Target, an O-methyltransferase from Frankia: MQLAEDGRLVVPLRILGLTRTVVFERAGAVLRSRSVVEDGFMPMRALGAVREQNIRVGAGPDLTIRLDDDRPVDASALRGALDHPVAACWTGVAVPWGWTEHLDFWLATLEGFCRLLVSRAAVDDGRLMAPKGPWGSMGIVEGGTLAYLTTRPSPTGDAKMPSYEIGACGYGPRGGELASRLAERVRDWDRDGGQGVRLWIEAYPADAVPPEMPGVLLAVDKRDSRVLVRVAEQVPAAV

Starting design, a 79-residue minibinder: ESAYEKELIKKARKLMEQYLEENGEELYNIWLEVYKADGKYYVQAHIGLISQPGTATLFVYEADEDGNLTLVNKETKPA

The two are predicted to dock like this:
């Protein structure tokens, strides 16, 4: 943790396995974000206590599910997931370079939210669809079915700054259903502002009751604090 | 993918590997895709570099009529 010279607090914050570098300012007993910078998918184990699970899907190293909690996962049911034909659902949401800043917070509200590591060999050999981004993807797992984000080129704008349509691909007996859930949540992110979304992170003392506020996307209880993630563009005028 | 598109991907991978070696960078992972826009072929590479965890670097190559690739864009952003 690093203090800025002007009294701001720079915090590598972990929420539901999602990491941000947050610059906080004090507002009494509350910390309010001034900036929120995405650090990527990979959790920093030095940032706090983590009950991490890593579940291989199938017999090989092609796909590993990562959970940031001890929620039960039926690993036996998942052994056959990749034997099912892939089911894809394309969102119609296309963004430059496929950059989807803060989308992970929307996805983290879904039951079964997880991270997925997809082997390069499986993608190169055509066995699995490419994940969104080089560090794996985000998705959901339920019973013997999983789904994760993927992308495809979208022919829009400048060919030297390509856009990508976000999609979801599912593996398992309900692959299409889970892919559709992911795709719809991506559409929610897009409707809330997409790449233009503004987020506020507020940290309250653990014994404080945060005021009722519109636009709360996530609320997480940590050992010594309660953290709210709010979408600024969803705050209605309060009387 | 056509045979021509596969050839462009192979050329782009070689150029990318040369770039990384020349700059002392180590690849964590890479995805390559070919696409067509305005009658021209392009290849892009989405790269995770070991030196920059949690970021993605994007390279865009444009193919000329002879299939020679030129780097026309490069950006790095959080992944």
């Amino acid at each position: 943790m690093q203090l800025a010279e002007d009294g701001r607090l720079v915090v590598p914050l972990r929420i539901l396995g999602l990491t941000r570098t947050v610059v906080f300012e004090r507002a009494g007993a509350v910390l309010r974000s001034r900036s929120v910078v995405e650090d990527g998918f990979m959790p920093m184990r030095a940032l706090g206590a983590v009950r991490e699970q890593n579940i291989r899907v199938g017999a090989g190293p092609d796909l590993t599910i990562r959970l940031d909690d001890d929620r039960p996962v039926d690993a036996s049911a998942l052994r056959g997931a990749l034997d099912h034909p892939v089911a894809a659902c394309w969102t119609g949401v296309a963004v430059p370079w496929g950059w989807t800043e803060h989308l992970d917070f929307w996805l983290a509200t879904l039951e079964g939210f997880c991270r997925l590591l997809v082997s390069r060999a499986a993608v190169d050999d055509g066995r699995l669809m490419a994940p969104k981004g080089p560090w794996g993807s985000m998705g959901i797992v339920e019973g013997g079915t999983l789904a994760y984000l993927t992308t495809r080129p979208s022919p829009t704008g400048d060919a030297k700054m390509p856009s990508y349509e976000i999609g979801a691909c599912g593996y398992g007996p309900r692959g299409g259903e889970l892919a559709s859930r992911l795709a719809e949540r991506v559409r929610d992110w897009d409707r809330d502002g997409g790449q233009g979304v503004r987020l506020w992170i507020e940290a309250y003392p653990a014994d404080a009751v945060p005021p009722e506020m519109p636009g709360v996307l996530l609320a997480v209880d940590k050992r010594d604090s309660r953290v709210l993630v709010r979408v600024a563009e969803q705050v209605p005028a309060a009387v | 993918e056509s045979a021509y598109e596969k050839e462009l991907i192979k050329k782009a991978r070689k150029l990318m590997e040369q770039y990384l070696e020349e700059n002392g960078e180590e690849l964590y992972n890479i995805w390559l895709e070919v696409y067509k826009a305005d009658g021209k072929y392009y290849v892009q590479a989405h790269i995770g570099l070991i030196s920059q965890p949690g970021t993605a670097t994007l390279f865009v190559y444009e193919a000329d009529e002879d299939g020679n690739l030129t780097l026309v864009n490069k950006e790095t952003k959080p992944a």

The site on the target is mostly loops, with aromatic residues (W97, W99, W135) and prolines (P131, P134, P155, P162). Strands add P153 and Y164, and a helix adds R120, V123 and D124.

All structures and binding outcomes here come from computation, not measurement. Each round mutates the binder and compares it with the baseline, the best design so far. The first baseline, the starting design, cannot be placed reliably on the target.

## Round 1: W31->F

W31->F, in strand 1, is predicted to impair binding. The ring shrinks and loses its NH, but neither design has a dependable pose, so contacts cannot explain the result.

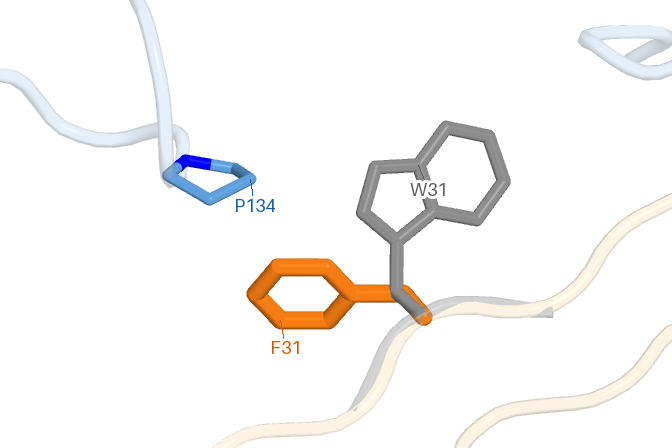
W31->F near target P134, with the old binder laid onto the new pose, the old side chain gray, the new one orange and the target blue. Dashes in these pictures mark polar contacts in a single prediction; the text goes by what most predictions agree on, which may be fewer bonds.

## Round 2: Y35->D/V60->I

Predicted binding suffers with Y35->D/V60->I. An acid replaces an aromatic ring in strand 1, and a hydrophobic side chain grows in strand 3. Placement stays uncertain, and neither mutation can be singled out.

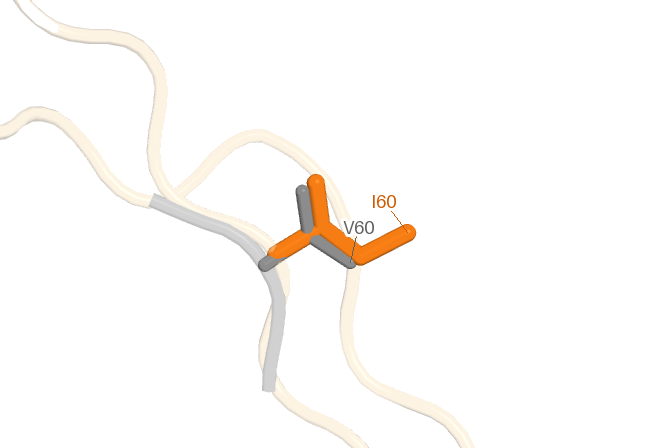
V60->I, with the old binder laid onto the new pose and no target residue near enough to draw.

## Round 3: V72->Q

V72->Q is expected to impair binding. A small hydrophobic residue in strand 4 becomes longer and polar, with no trustworthy contacts to show why that matters.

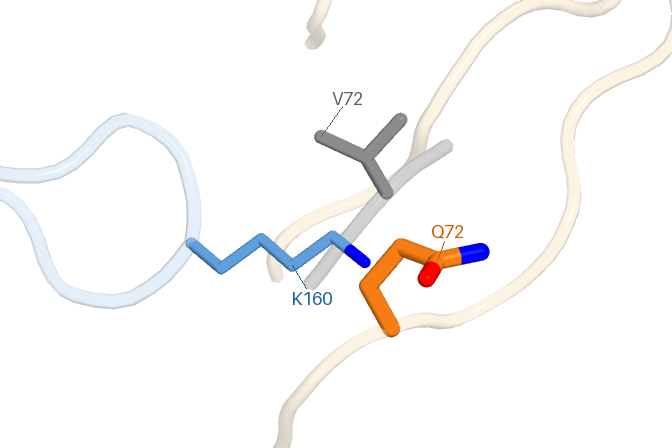
V72->Q beside target K160.

## Round 4: N29->M

The model has N29->M impairing binding. Strand 1 trades a polar amide for a flexible hydrophobic chain. The pose is still unresolved, and the starting design remains the baseline.

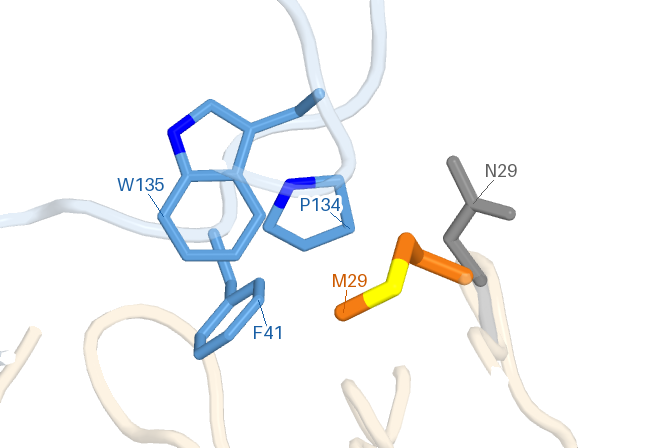
N29->M near target F41, P134 and W135, with the old binder laid onto the new pose.

## Round 5: E33->D

E33->D is predicted to improve binding and is carried forward. The binder now has a defined pose, in which D33 on strand 1 rests against target P153 and Y164 and hydrogen-bonds to Y164. Since the charge is unchanged, the shorter side chain probably positions its carboxylate better for the tyrosine.

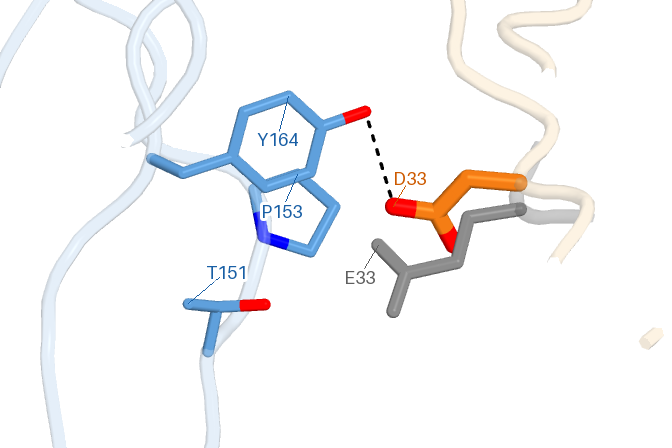
E33->D with target T151, P153 and Y164.

## Round 6: A56->T

A56->T impairs modelled binding. In the baseline, this loop alanine lies against target W99 and P134; with threonine, the pose becomes uncertain. A branched, polar side chain may fit poorly against those rings.

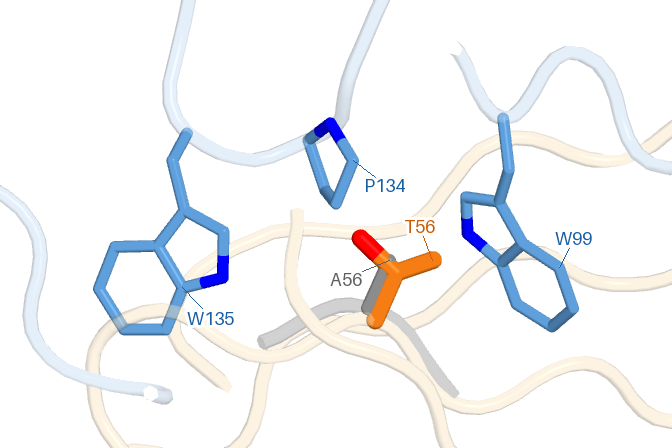
A56->T with target W99, P134 and W135.

## Round 7: I50->V/E62->V

I50->V/E62->V leaves predicted binding about the same and is not kept. Loop residue I50 only grazes target W135, as E62 in strand 3 does target K160. Neither valine holds a contact, suggesting that both positions are peripheral.

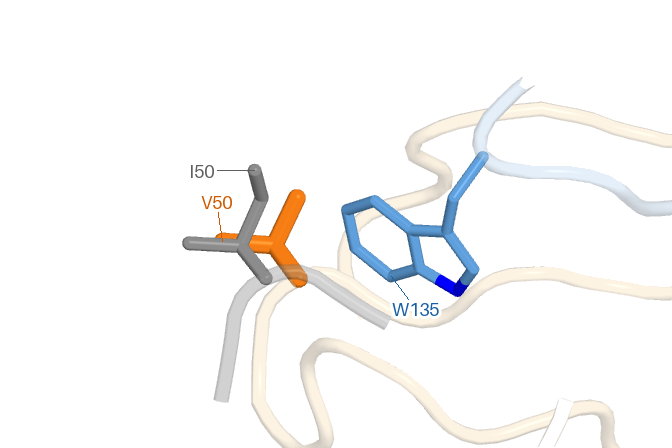
I50->V beside target W135.

## Round 8: Q44->W/L58->D

Together, Q44->W/L58->D are predicted to impair binding. Q44 in strand 2 meets target W97 and hydrogen-bonds to Y164, while L58 in strand 3 leans on target W97 and W99. The variant has no reliable placement. Crowding at 44 or a charge against the tryptophans could be responsible.

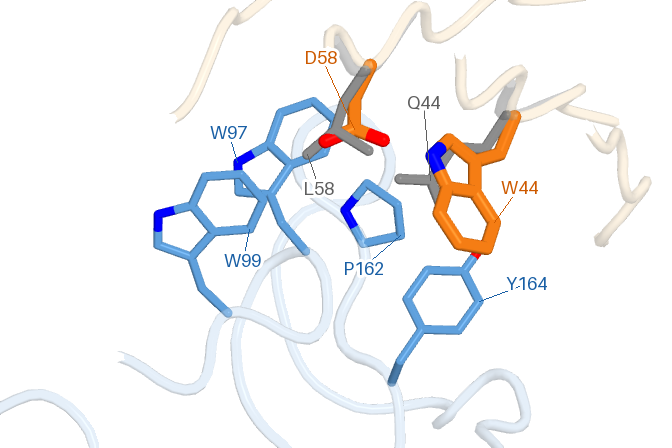
Q44->W/L58->D laid onto the earlier pose, with target W97, W99, P162 and Y164.

## Round 9: L49->P/A56->V

L49->P/A56->V is predicted to impair binding severely. L49 in strand 2 only brushes target W135, and A56 sits against target W99 and P134; afterwards the pose is undefined. Proline lacks a backbone NH and may disrupt the strand, while valine may crowd position 56.

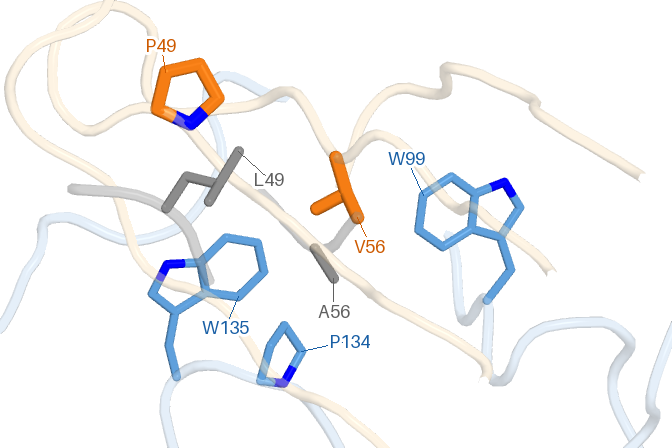
L49->P/A56->V with target W99, P134 and W135.

## Round 10: N29->Q/I30->W

With N29->Q/I30->W, computed binding is essentially unchanged. Q29 keeps the contact with target P134 and adds a hydrogen bond to the target's V118 backbone. W30 lies against target R120, which I30 merely skims. These added strand 1 contacts bring no evident benefit, and the baseline stands.

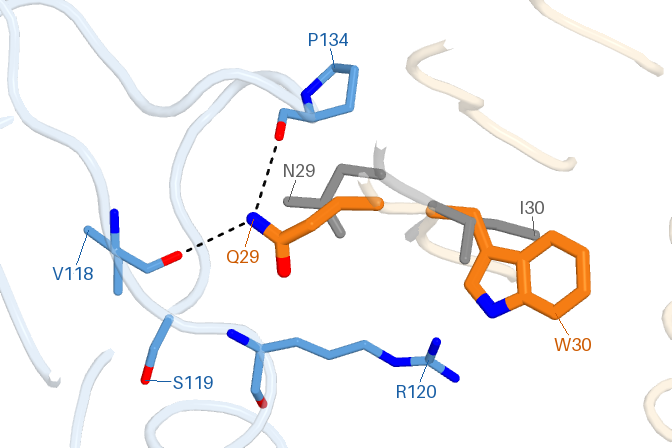
N29->Q/I30->W with target V118, S119, R120 and P134.

## Round 11: D33->N/L49->K

D33->N/L49->K is expected to impair binding. The baseline's D33 engages target P153 and Y164, and L49 lightly touches target W135, but the variant cannot be placed with confidence. A neutral amide may accept the Y164 hydrogen bond less well, though the lysine could also contribute.

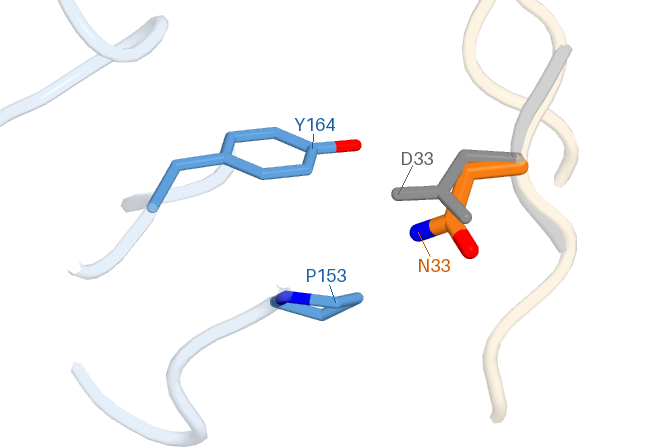
D33->N laid onto the earlier pose, with target P153 and Y164.

## Round 12: N29->D

N29->D sharply impairs predicted binding. N29 rests on target P134, whereas D29 leaves the pose unsettled. The side chains are similar in size, so the likely cost is putting a charge against a nonpolar surface.

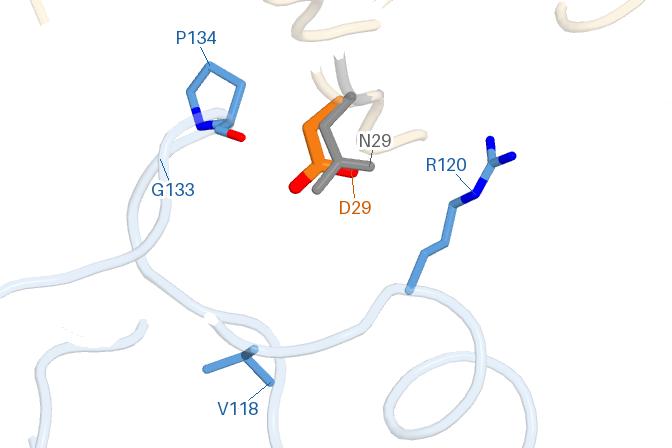
N29->D laid onto the earlier pose, with target V118, R120, G133 and P134.

## Round 13: K77->E

The charge reversal K77->E is predicted to impair binding. This loop lysine lies along target W99, and no dependable pose survives its replacement. Lysine's long chain and positive charge probably suit an indole ring better than a carboxylate does.

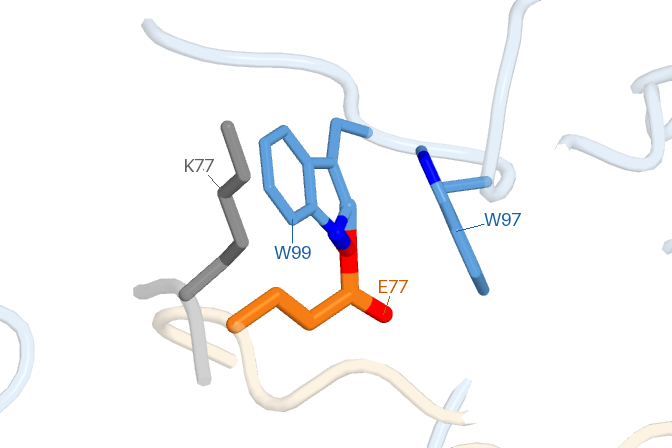
K77->E with target W97 and W99.

## Round 14: N29->W/E75->K

Modelled binding is impaired by N29->W/E75->K. Beforehand, N29 contacts target P134 and E75 in strand 4 contacts target W97; afterwards, placement is uncertain. The added bulk and the reversed charge cannot be judged separately.

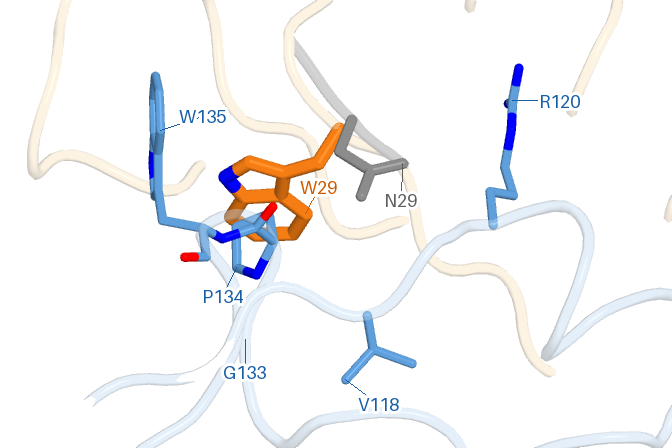
N29->W laid onto the earlier pose, with target V118, R120, G133, P134 and W135.

## Round 15: G48->F

G48->F is computed to impair binding. The strand 2 glycine makes glancing contact with target P134 and W135, and the variant has no clear pose. There may be too little room for a ring beside this target loop.

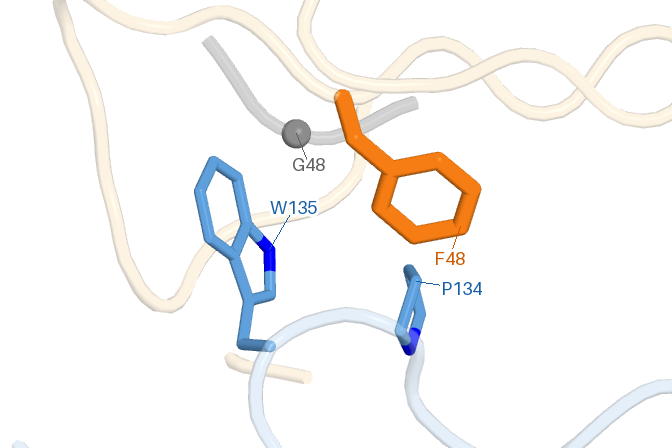
G48->F with target P134 and W135.

## Round 16: I30->S/W31->F

I30->S/W31->F is predicted to improve binding greatly, and both mutations join the baseline. S30, like I30, only grazes target R120. F31 keeps the tryptophan's contacts with target R120, V123, P131 and P134 but gives up its hydrogen bond to the G133 backbone.

Elsewhere, binder R13 gains a salt bridge to target D124, and binder Y35 settles against target P153 and P155. Binder N29 leaves P134, and Q44 loses its hydrogen bond to Y164. The smaller side chains may let the binder seat differently. W31->F alone impairs predicted binding in round 1, so the gain may depend on S30, on D33 or on the combination.

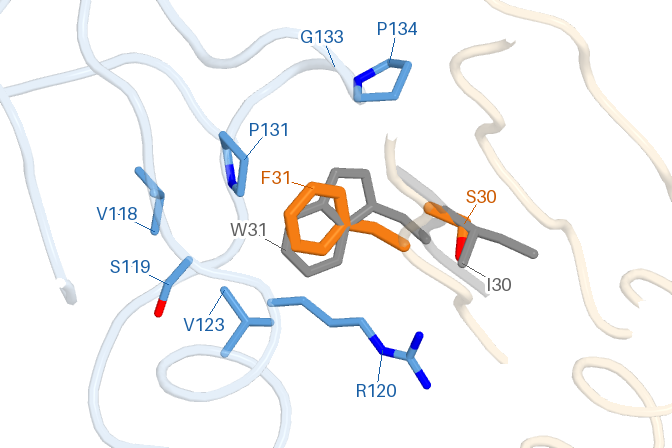
I30->S/W31->F with target residues including R120, V123, P131, G133 and P134.

## Round 17: R13->A/D33->N

A large loss of predicted binding follows R13->A/D33->N. R13 in helix 1 pairs with target D124 and lies against target R120 despite their like charges; alanine holds neither contact. N33 still touches target P153 but loses both the packing and the hydrogen bond with Y164. Either loss could matter, although both variants containing D33->N fare worse.

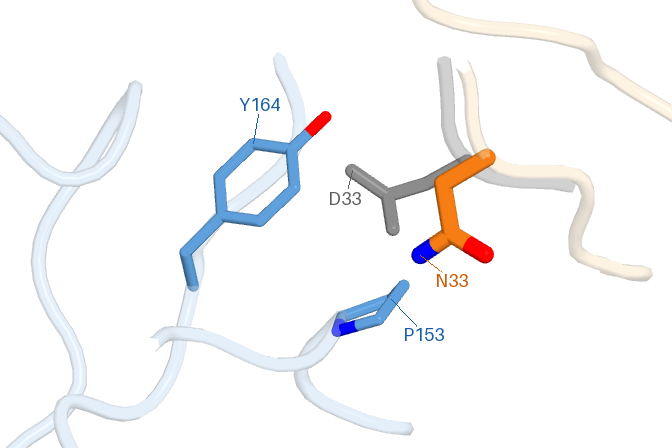
D33->N with target P153 and Y164.

## Round 18: Q44->A/E75->V

Q44->A/E75->V is predicted to improve binding and is kept. Where Q44 meets target W97 and Y164, alanine only brushes Y164, and binder H46 now hydrogen-bonds to that tyrosine. V75 contacts target W99 as well as W97, which E75 already touches. Binder A56 loses target P134, and binder P78 loses target W99. Alanine may make room for H46, and valine may suit the tryptophans better than an acid, but neither effect is isolated.

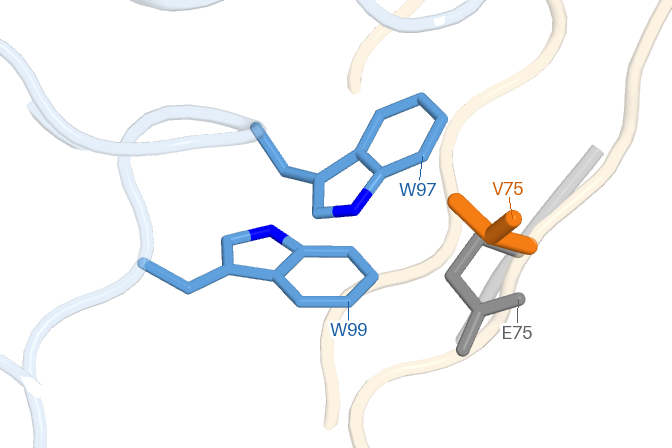
E75->V with target W97 and W99.

## What the target wants

The best design overall is that of round 18, carrying I30->S/W31->F/E33->D/Q44->A/E75->V. It has a confidently modelled interface and is predicted to bind far better than the start.

Final sequence: ESAYEKELIKKARKLMEQYLEENGEELYNSFLDVYKADGKYYVAAHIGLISQPGTATLFVYEADEDGNLTLVNKVTKPA

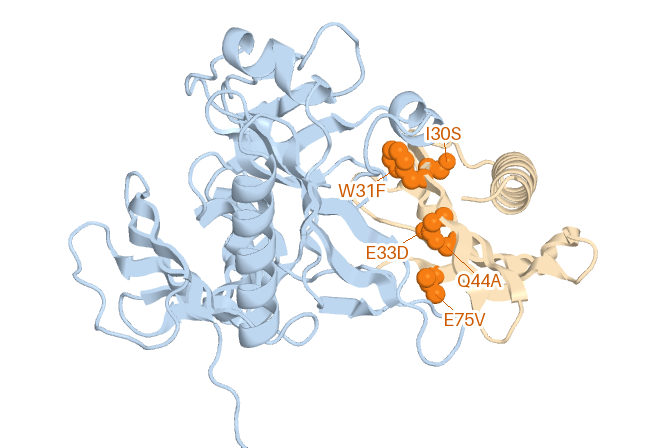
The final complex, with the target pale blue, the binder pale orange and side chains that differ from the start as orange spheres.

The predictions favor a binder sheet that covers the target's prolines and tryptophans with aromatic and nonpolar side chains. F31 meets target V123, P131 and P134, Y35 meets P153, P155 and P162, and Y28 meets W135. Binder L58 and V75 cover the W97/W99 patch. Position 31 favors phenylalanine when accompanied by S30 and D33, and alanine at 44 does well alongside V75.

The favored polar groups are specific: a short acid at 33 and a histidine at 46 for target Y164, an arginine at 13 for target D124, and a lysine at 77, which lies on target W99 and forms a salt bridge with E38 in the final model.

The predictions also favor keeping 48 and 56 small and 29 a neutral amide. They argue against acids at 29 and 77 and, on the weaker evidence of paired mutations, against an acid at 35 or 58, asparagine at 33 and proline at 49.